Mutating an antibody against a pyridoxamine 5'-phosphate oxidase family protein

A tyrosine projects from a helix on the target, a pyridoxamine 5'-phosphate oxidase family protein from Methanosalsum natronophilum, about one turn beyond two acidic residues. The binder facing it is an antibody Fv, numbered sequentially along each chain.

Target: MKADLRYLFDTYSLAALATSDHDNRPYINLVTVAVTQDLKHILFSTNMFTQKYNNISNNPKVSLLLDSRKNSITDLYDAIAVTVIGTCTELGSDELPYFLEIYLNKNPELADFVHSKDNVLFKVEVEKYILVKNFKDVFELNMNVS

Starting design: VH: EVQLQQSGPELVQPGASVKISCKTSGYTFTSKIIHWVKQSHGKSLEWIGGIYPSNGDTSYKQSFKDKATLTVDKSSSTAYMELNSLTSEDSAVYYCATSGKGYWGQGTLVTVSA VL: DILLTQSPAILSVSPGERVSFSCRASQSVYEILHWFQQRINGSPRLLIEYADKLQSGIPSRFSGSGSGTDFTLTINSVESEDIADYYCQQGLQFPLTFGSGTKLEIK

Folding the sequences together gives this model.
């Protein structure tokens, strides 16, 4: 299971982020992600004047979906996907150099974006990964985040 | 309320080692990096290093790489810094800090005297 | 390592005066520069994050400005409780570095 997770996060950088607003309405959008080596945190950056930022500020519980889709007919059987369940927090300034290096090593083209004044880097403290492969095979990894 | 409580003052001889503790409370210990800072007499602040309790990852300023060792004990929510081979140049106040550097320990005075 | 140079070393002013503290970085830190206050026998206290973001509970007489390499902390009307040492710190990369500090004295 961990090998498949590393494959996904090493190969792909776009994930669907699910947040909810104050009326519990789901909101889904794309974010560019990086994962820590220990799989305990997922990082993404966003502008603070967006719906996702407002949603996270009100309810930090989030989900992420990352998959290996190639937009081909074989995706139904060959694609693997992971759902991430976690709690999102804005990074403190004292931990920024540690996580920023991880994020930019994966996504070096985003340096100007993450350093923009109105943009923030979030960390998702991962509670669980749910991996689906071979169409219907489901595996779970609990990160025991307490 | 977030608190960082450091161990008390140390008076030690040159060549000895000292281990300073930083007991934390009021937040999830593994969620934040613990930084250590040296303040020499005359008010200079110098970052020694940091440790991420979640996985034990450390980063050190190069000048402290052979001087300081950072560890954590998750079960007691306590961070430690060990200083080895002490000289008079190591006499200072040492702080632990976390959570955007808005939460600092009270400081631990280390005096190295011949 | 990113060197932070603070000037002057000492500021001596009367209550109610406006004061400014200077911090210069040896290379761009974008806006990732933070200001701390340390009163005598106290631990450092975060005043301003990211050059100009005033922290909760800090009086509005404090403000920060700058980007890149040149940064300023300002107290618009100094009060006696502001007697302290003031440090800038860059948070862009490890090793984290601090300026040498500026001592504020009240006449």
């Amino acid at each position: 299971m961990k090998a498949d997770l590393r494959y996904l996060f090493d190969t792909y950088s776009l994930a669907a982020l699910a947040t909810s607003d104050h009326d519990n309405r789901p909101y889904i959008n794309l974010v560019t992600v990086a994962v820590t080596q220990d799989l305990k945190h997922i990082l993404f950056s966003t502008n603070m004047f967006t719906q996702k930022y407002n949603n996270i500020s009100n309810n930090p519980k989030v989900s992420l979906l990352l998959d290996s889709r190639k937009n081909s007919i074989t995706d139904l059987y060959d694609a693997i996907a992971v759902t991430v369940i976690g709690t999102c927090t804005e990074l403190g300034s004292d931990e920024l150099p540690y996580f920023l290096e991880i994020y930019l090593n994966k996504n070096p083209e985003l340096a100007d974006f993450v350093h923009s004044k109105d943009n923030v880097l979030f960390k998702v403290e991962v509670e669980k990964y749910i991996l689906v492969k071979n169409f219907k095979d489901v595996f779970e990894l609990n990160m025991n985040v307490s | 309320e977030v608190q960082l409580q450091q161990s008390g003052p140390e008076l030690v001889q040159p060549g000895a080692s000292v281990k300073i503790s930083c007991k934390t409370s009021g937040y999830t210990f593994t969620s934040k990096i613990i930084h250590w800072v040296k303040q020499s007499h005359g008010k200079s602040l110098e970052w020694i290093g940091g440790i991420y309790p979640s996985n034990g990852d450390t980063s050190y300023k190069q000048s402290f790489k052979d001087k300081a060792t950072l560890t954590v004990d998750k079960s007691s929510s306590t961070a430690y810094m060990e200083l080895n081979s002490l000289t008079s140049e190591d006499s200072a106040v040492y702080y632990c800090a976390t959570s955007g550097k808005g939460y600092w320990g009270q400081g631990t005075l280390v005096t190295v005297s011949a | 390592d990113i060197l932070l140079t603070q000037s002057p070393a000492i500021l001596s002013v009367s209550p109610g005066e406006r004061v400014s503290f200077s911090c210069r970085a040896s290379q761009s830190v974008y806006e990732i520069l933070h200001w701390f206050q340390q009163r005598i026998n106290g631990s450092p206290r975060l005043l301003i994050e990211y050059a100009d973001k005033l922290q909760s509970g800090i009086p509005s007489r404090f403000s920060g400005s700058g980007s890149g390499t040149d940064f300023t902390l300002t107290i618009n009307s100094v009060e006696s409780e502001d007697i302290a040492d003031y440090y800038c710190q860059q948070g862009l990369q490890f090793p984290l570095t601090f300026g040498s500090g500026t001592k504020l004295e009240i006449k």

All structures and outcomes here come from computational prediction of the interface, not from measurement. Each design mutates the reference, meaning the best design so far, and is compared with it.

1. Problem: Heavy-chain Ser54 grazes target Asp38 and Lys40, and light-chain Gly91 grazes target Ser93, Leu96 and Pro97. With Ser54Asp/Gly91Ser, is the predicted hold firmer? Solution: Yes, and this becomes the reference. Asp54 forms a salt bridge with Lys40 despite the nearby Asp38, while Ser91 hydrogen-bonds to the Ser93 backbone. Either could explain the gain.

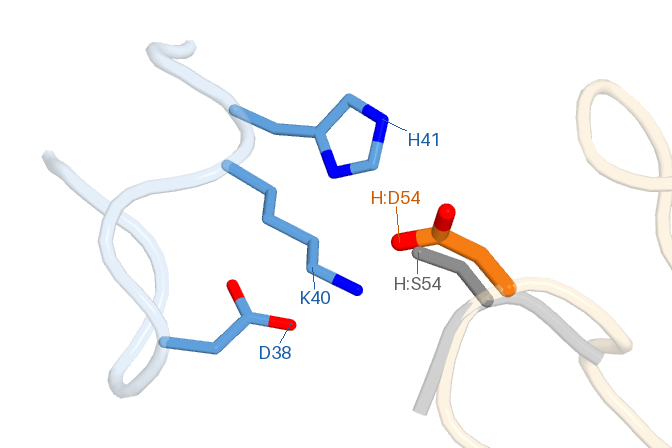
Heavy-chain Ser54Asp is shown with the old side chain gray, the new one orange, and target Asp38, Lys40 and His41 blue. Throughout, dashed lines are the polar contacts of just the one model drawn; the text counts only contacts that most of the models share.

2. Problem: Light-chain Leu92 rests against target His115. Could Leu92Met weaken the modelled interaction? Solution: Unlikely; it should stay similar, and the reference stands. Methionine only brushes target Pro97, Leu100 and His115, suggesting that close packing here is dispensable.

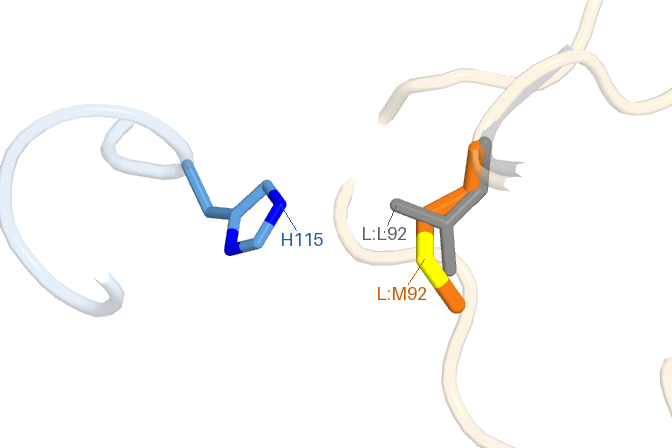
Light-chain Leu92Met appears beside target His115.

3. Problem: Heavy-chain Asp57 lies against target Tyr98 and hydrogen-bonds to it, while light-chain Tyr30 contacts target His115. Would Asp57Trp/Tyr30Leu beat the reference in predicted binding? Solution: Probably not; it falls short. Both replacements keep their packing partners, but the hydrogen bond disappears, as does one from heavy-chain His35 to target Asp94. These polar losses may be responsible.

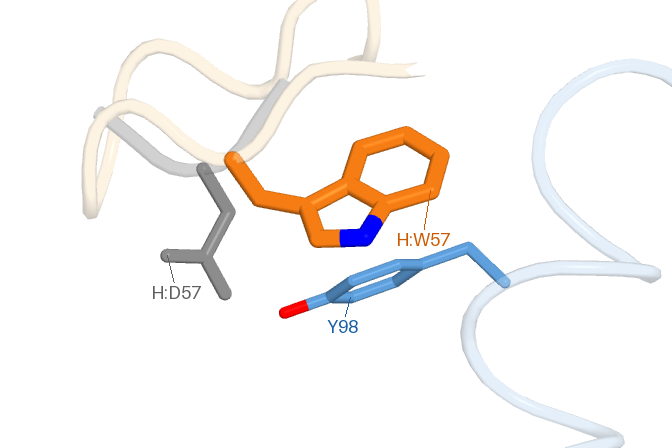
Heavy-chain Asp57Trp appears beside target Tyr98.

4. Problem: Light-chain Leu96 lightly touches target Asp94 and Pro97. With Leu96Asn, is the binder expected to hold more firmly? Solution: No, far less firmly. No reliable pose emerges, so new contacts are unknown. A polar amide may be a poor neighbor for the nonpolar proline ring.

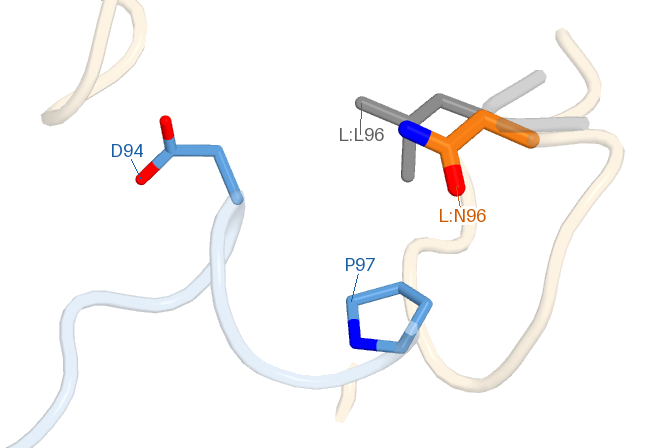
Light-chain Leu96Asn is drawn with target Asp94 and Pro97.

5. Problem: Light-chain Ser91 bonds to the target Ser93 backbone, and light-chain Phe94 covers target Pro97 and Tyr98. Could Ser91Glu/Phe94Trp weaken predicted binding? Solution: Yes, greatly. The binder cannot be placed with confidence. Both side chains grow, and glutamate brings negative charge near target Asp94, so crowding or repulsion is plausible.

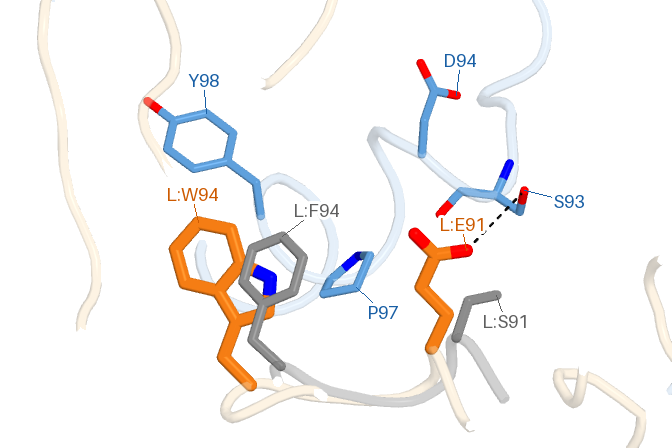
Light-chain Ser91Glu/Phe94Trp is drawn with target Ser93, Asp94, Pro97 and Tyr98.

6. Problem: Heavy-chain Ile33 sits against target Glu95 and Tyr98. Would Ile33Phe outdo the reference in computed binding? Solution: Most likely, yes, and it is carried forward. Phenylalanine keeps both partners, and its broad ring may fit Tyr98 better. Elsewhere, two hydrogen bonds to target Asp94 vanish, while light-chain His34 bonds to target Ser93 and light-chain Lys53 pairs with target Asp118.

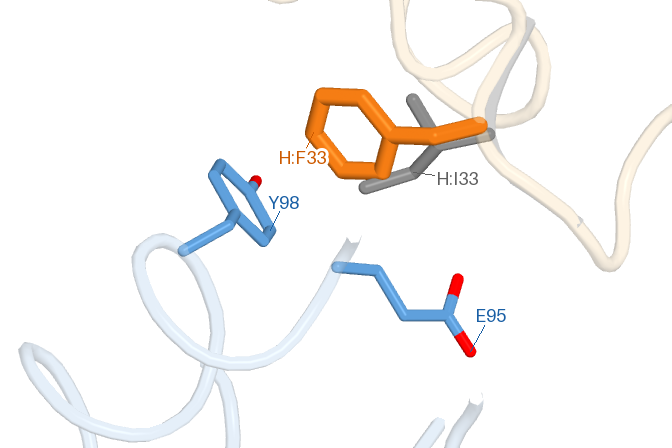
Heavy-chain Ile33Phe appears with target Glu95 and Tyr98.

7. Problem: Heavy-chain Asn55 hydrogen-bonds to target Tyr98, and light-chain Leu96 now rests on target Asp94. Does Asn55Ser/Leu96Tyr give a firmer predicted hold? Solution: No, a much looser one, with no trustworthy pose. Serine may be too short to reach Tyr98, or the new tyrosine may crowd the helix.

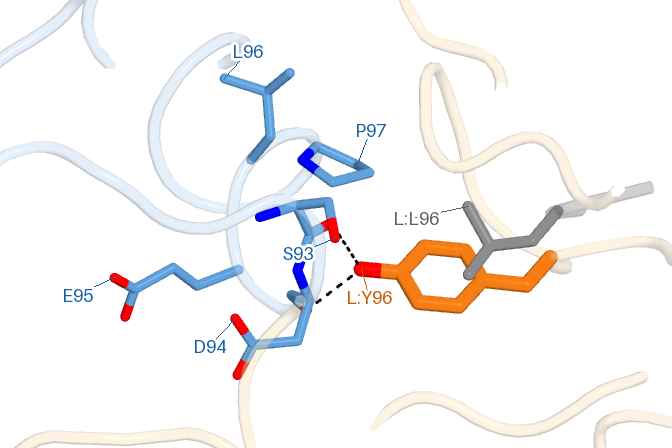
Light-chain Leu96Tyr is shown with target Ser93 through Pro97.

8. Problem: The backbone of heavy-chain Ser31 bonds to target Lys123, and light-chain Tyr30 leans on target His115. Could Ser31Gly/Tyr30Arg weaken the computed interaction? Solution: Yes, severely, and the pose is uncertain. Glycine might loosen its loop, or arginine might be repelled by target Lys117.

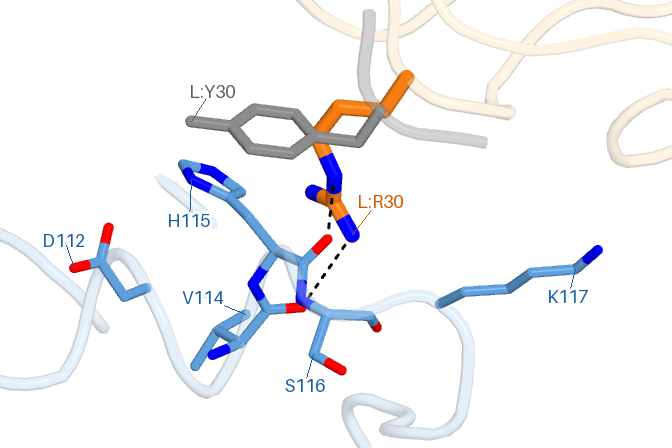
Light-chain Tyr30Arg appears with target Asp112, His115 and Lys117.

9. Problem: Light-chain Tyr50 lies across target Ser93 and Leu96. Would Tyr50Ser be predicted to bind better than the reference? Solution: Probably not; it does worse. Serine barely reaches Ser93 and loses target Leu96, suggesting that the ring's bulk provides useful packing.

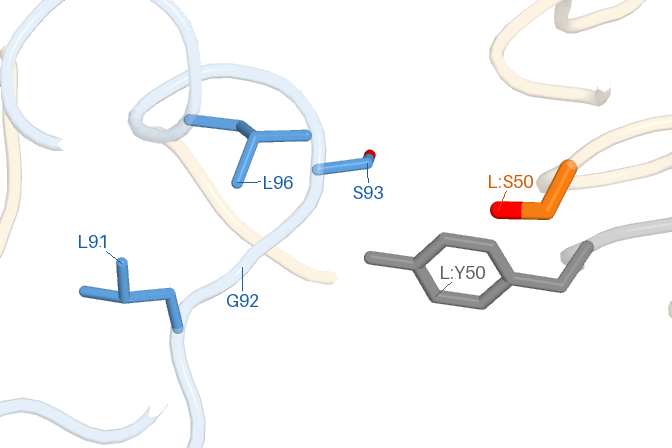
Light-chain Tyr50Ser is drawn with target Leu91, Gly92, Ser93 and Leu96.

10. Problem: Heavy-chain Ser31 and Asp57 hydrogen-bond to target Lys123 and Tyr98, respectively. With Ser31Val/Asp57Gly, is the modelled grip firmer? Solution: No, far weaker. Valine keeps the backbone bond and adds contact with target Glu125, but glycine makes no lasting contact. Losing Asp57 is the likelier cause, consistent with design 3, although neither design isolates it.

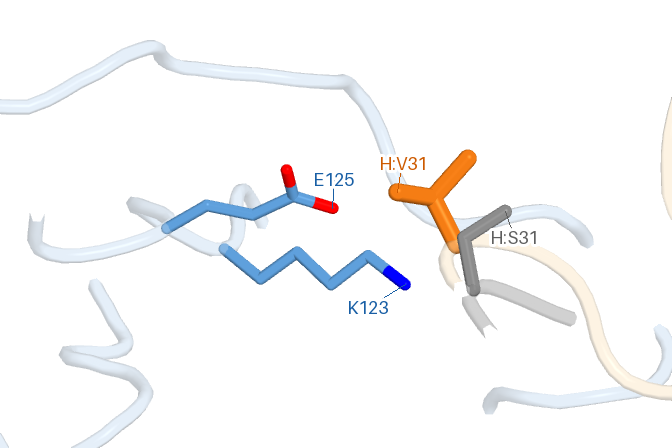
Heavy-chain Ser31Val appears with target Lys123 and Glu125.

11. Problem: Light-chain Glu31 and Leu92 press against target Lys117 and His115, respectively. Could Glu31Ser/Leu92Val weaken predicted binding? Solution: Unlikely; it should strengthen it, and both mutations are kept. The smaller side chains only skim those partners, and light-chain His34 loses its bond to target Ser93. The contacts do not explain the gain.

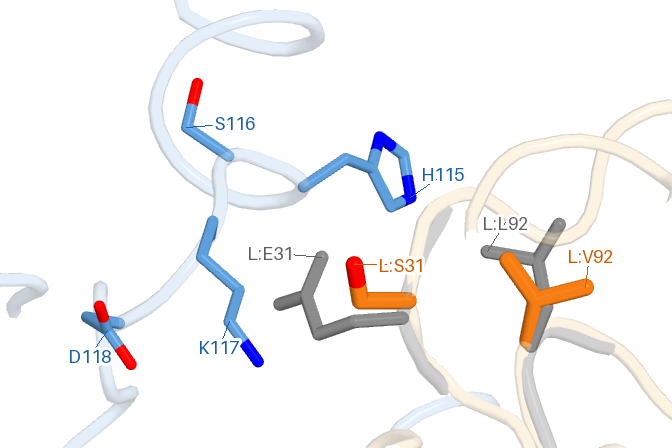
Light-chain Glu31Ser/Leu92Val is shown with target His115 through Asp118.

12. Problem: Light-chain Lys53 touches target Met48 and pairs with target Asp118, close to the like-charged target Lys117. Would Lys53Arg beat the reference in modelled binding? Solution: Probably not; they are about even, so lysine stays. Arginine keeps Met48 and pairs with target Glu90 instead, apparently an equal trade of salt bridges.

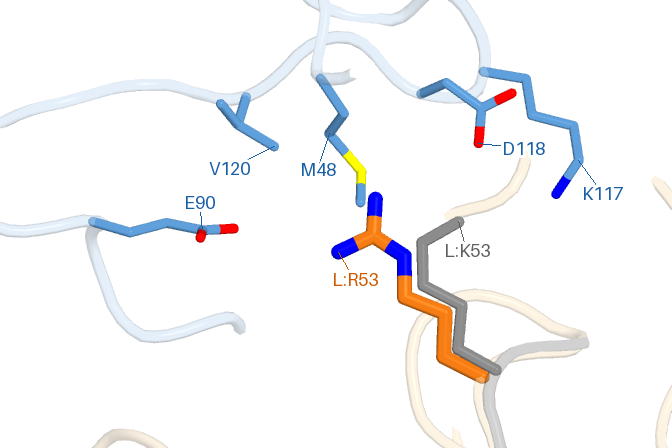
Light-chain Lys53Arg appears with target Met48, Glu90, Lys117 and Asp118.

13. Problem: Light-chain His34 now just grazes target Ser93. With His34Thr, is a firmer hold expected? Solution: Yes, and this becomes the reference. Threonine also makes little contact, but light-chain Glu49 gains a hydrogen bond to the Ser93 backbone. The smaller residue may help by letting its neighbor settle.

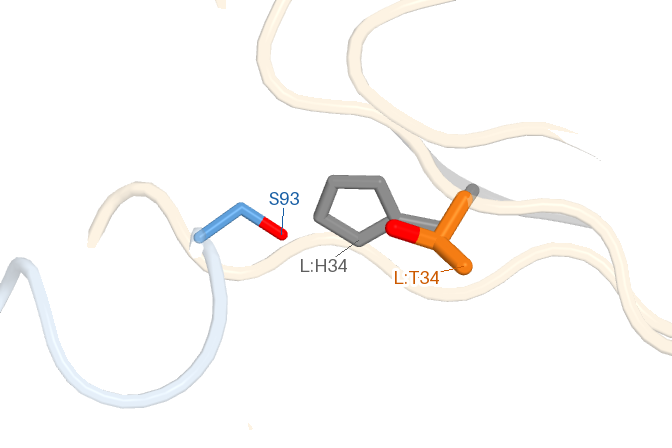
Light-chain His34Thr appears beside target Ser93.

14. Problem: Heavy-chain Ser99 touches and hydrogen-bonds to target Glu95, while light-chain Tyr50 covers target Ser93 and Leu96. Could Ser99Asp/Tyr50Phe weaken the predicted interaction? Solution: Yes, it likely does. Phenylalanine preserves the packing, but aspartate leaves Glu95 and only brushes target Asp94. The salt bridge to target Asp118 also goes. An acid facing two acids is the likelier culprit, though the missing tyrosine hydroxyl may contribute.

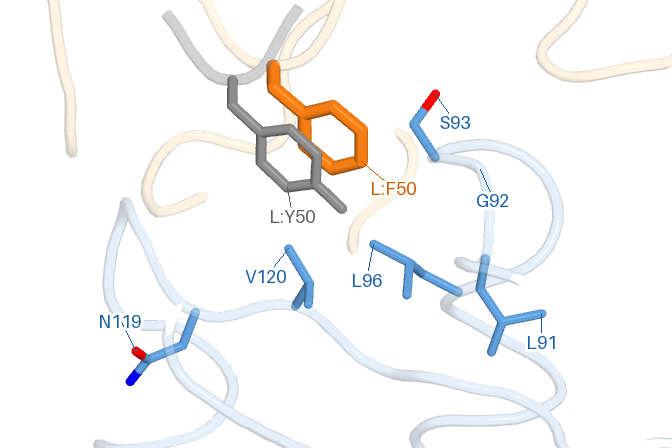
Light-chain Tyr50Phe is drawn with target residues including Ser93 and Leu96.

15. Problem: Heavy-chain Thr98 skims target Asp94, and heavy-chain Ser99 bonds to target Glu95. Would Thr98Ile/Ser99Gly surpass the reference in computed binding? Solution: Probably not; they are roughly level, and the reference stands. Both new residues make only faint contact, but heavy-chain Lys32 gains a salt bridge with Glu95, perhaps offsetting the lost bond.

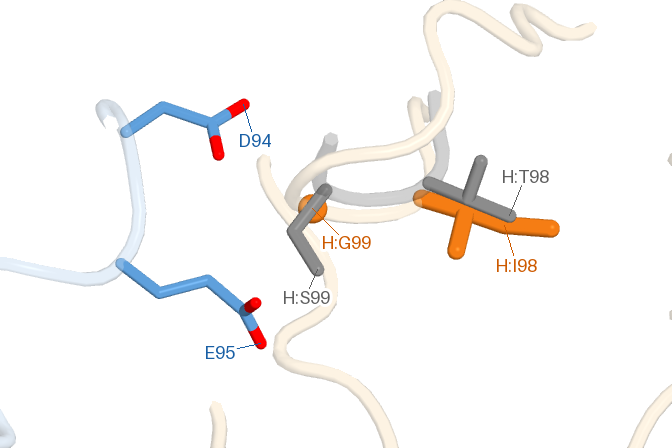
Heavy-chain Thr98Ile/Ser99Gly appears with target Asp94 and Glu95.

16. Problem: Light-chain Glu49, a framework residue, rests on target Ser93 and bonds to its side chain and backbone. Light-chain Asp52 pairs with target Lys117, near target Asp118. Does Glu49Gln/Asp52Lys tighten the predicted hold? Solution: No, it loosens it greatly. Glutamine keeps the hydrogen bonds, but lysine turns a salt bridge into a meeting of like charges, and packing against target Met48 and Leu96 is reduced. The charge reversal seems the main suspect, although it is not tested alone.

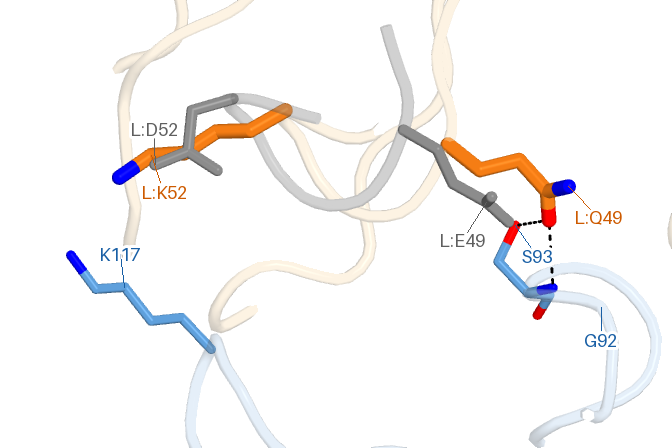
Light-chain Glu49Gln/Asp52Lys is shown with target Gly92, Ser93 and Lys117.

Design 13 is the overall best, with a confidently modelled interface and far better predicted binding than the start. It carries heavy-chain Ile33Phe/Ser54Asp and light-chain Glu31Ser/His34Thr/Gly91Ser/Leu92Val.

Final design: VH: EVQLQQSGPELVQPGASVKISCKTSGYTFTSKFIHWVKQSHGKSLEWIGGIYPDNGDTSYKQSFKDKATLTVDKSSSTAYMELNSLTSEDSAVYYCATSGKGYWGQGTLVTVSA VL: DILLTQSPAILSVSPGERVSFSCRASQSVYSILTWFQQRINGSPRLLIEYADKLQSGIPSRFSGSGSGTDFTLTINSVESEDIADYYCQQSVQFPLTFGSGTKLEIK

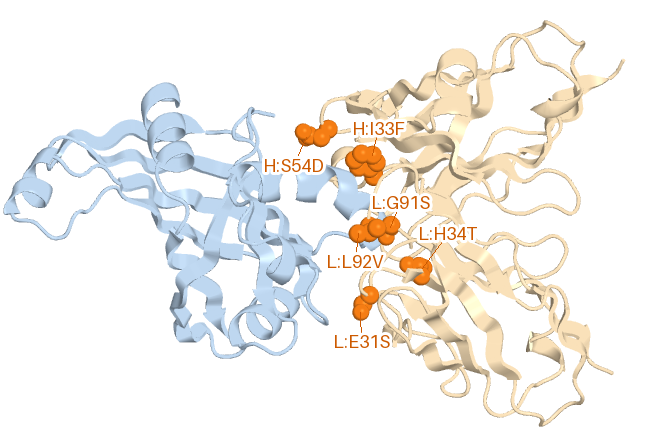
The final complex shows the target in pale blue, the binder in pale orange, and side chains that differ from the start as orange spheres.

The predictions favor a binder that surrounds the target helix from Ser93 to Phe99. Target Tyr98 is best met by aromatic rings (heavy-chain Phe33 and Tyr52, light-chain Phe94) together with short hydrogen-bonding side chains (heavy-chain Asn55 and Asp57). Around target Ser93, the favored light chain has a ring at 50, a hydrogen-bonding glutamate at 49, and small polar residues at 34 and 91. At the rim, complementary charges pair heavy-chain Asp54 with target Lys40, and light-chain Asp52 and Lys53 with target Lys117 and Asp118.

Single mutations argue against making light-chain Leu96 polar or shrinking light-chain Tyr50 to serine. Paired mutations suggest, less certainly, keeping heavy-chain Asp57 and light-chain Tyr30, and avoiding new acids beside target Asp94 and Glu95 or further positive charge near target Lys117.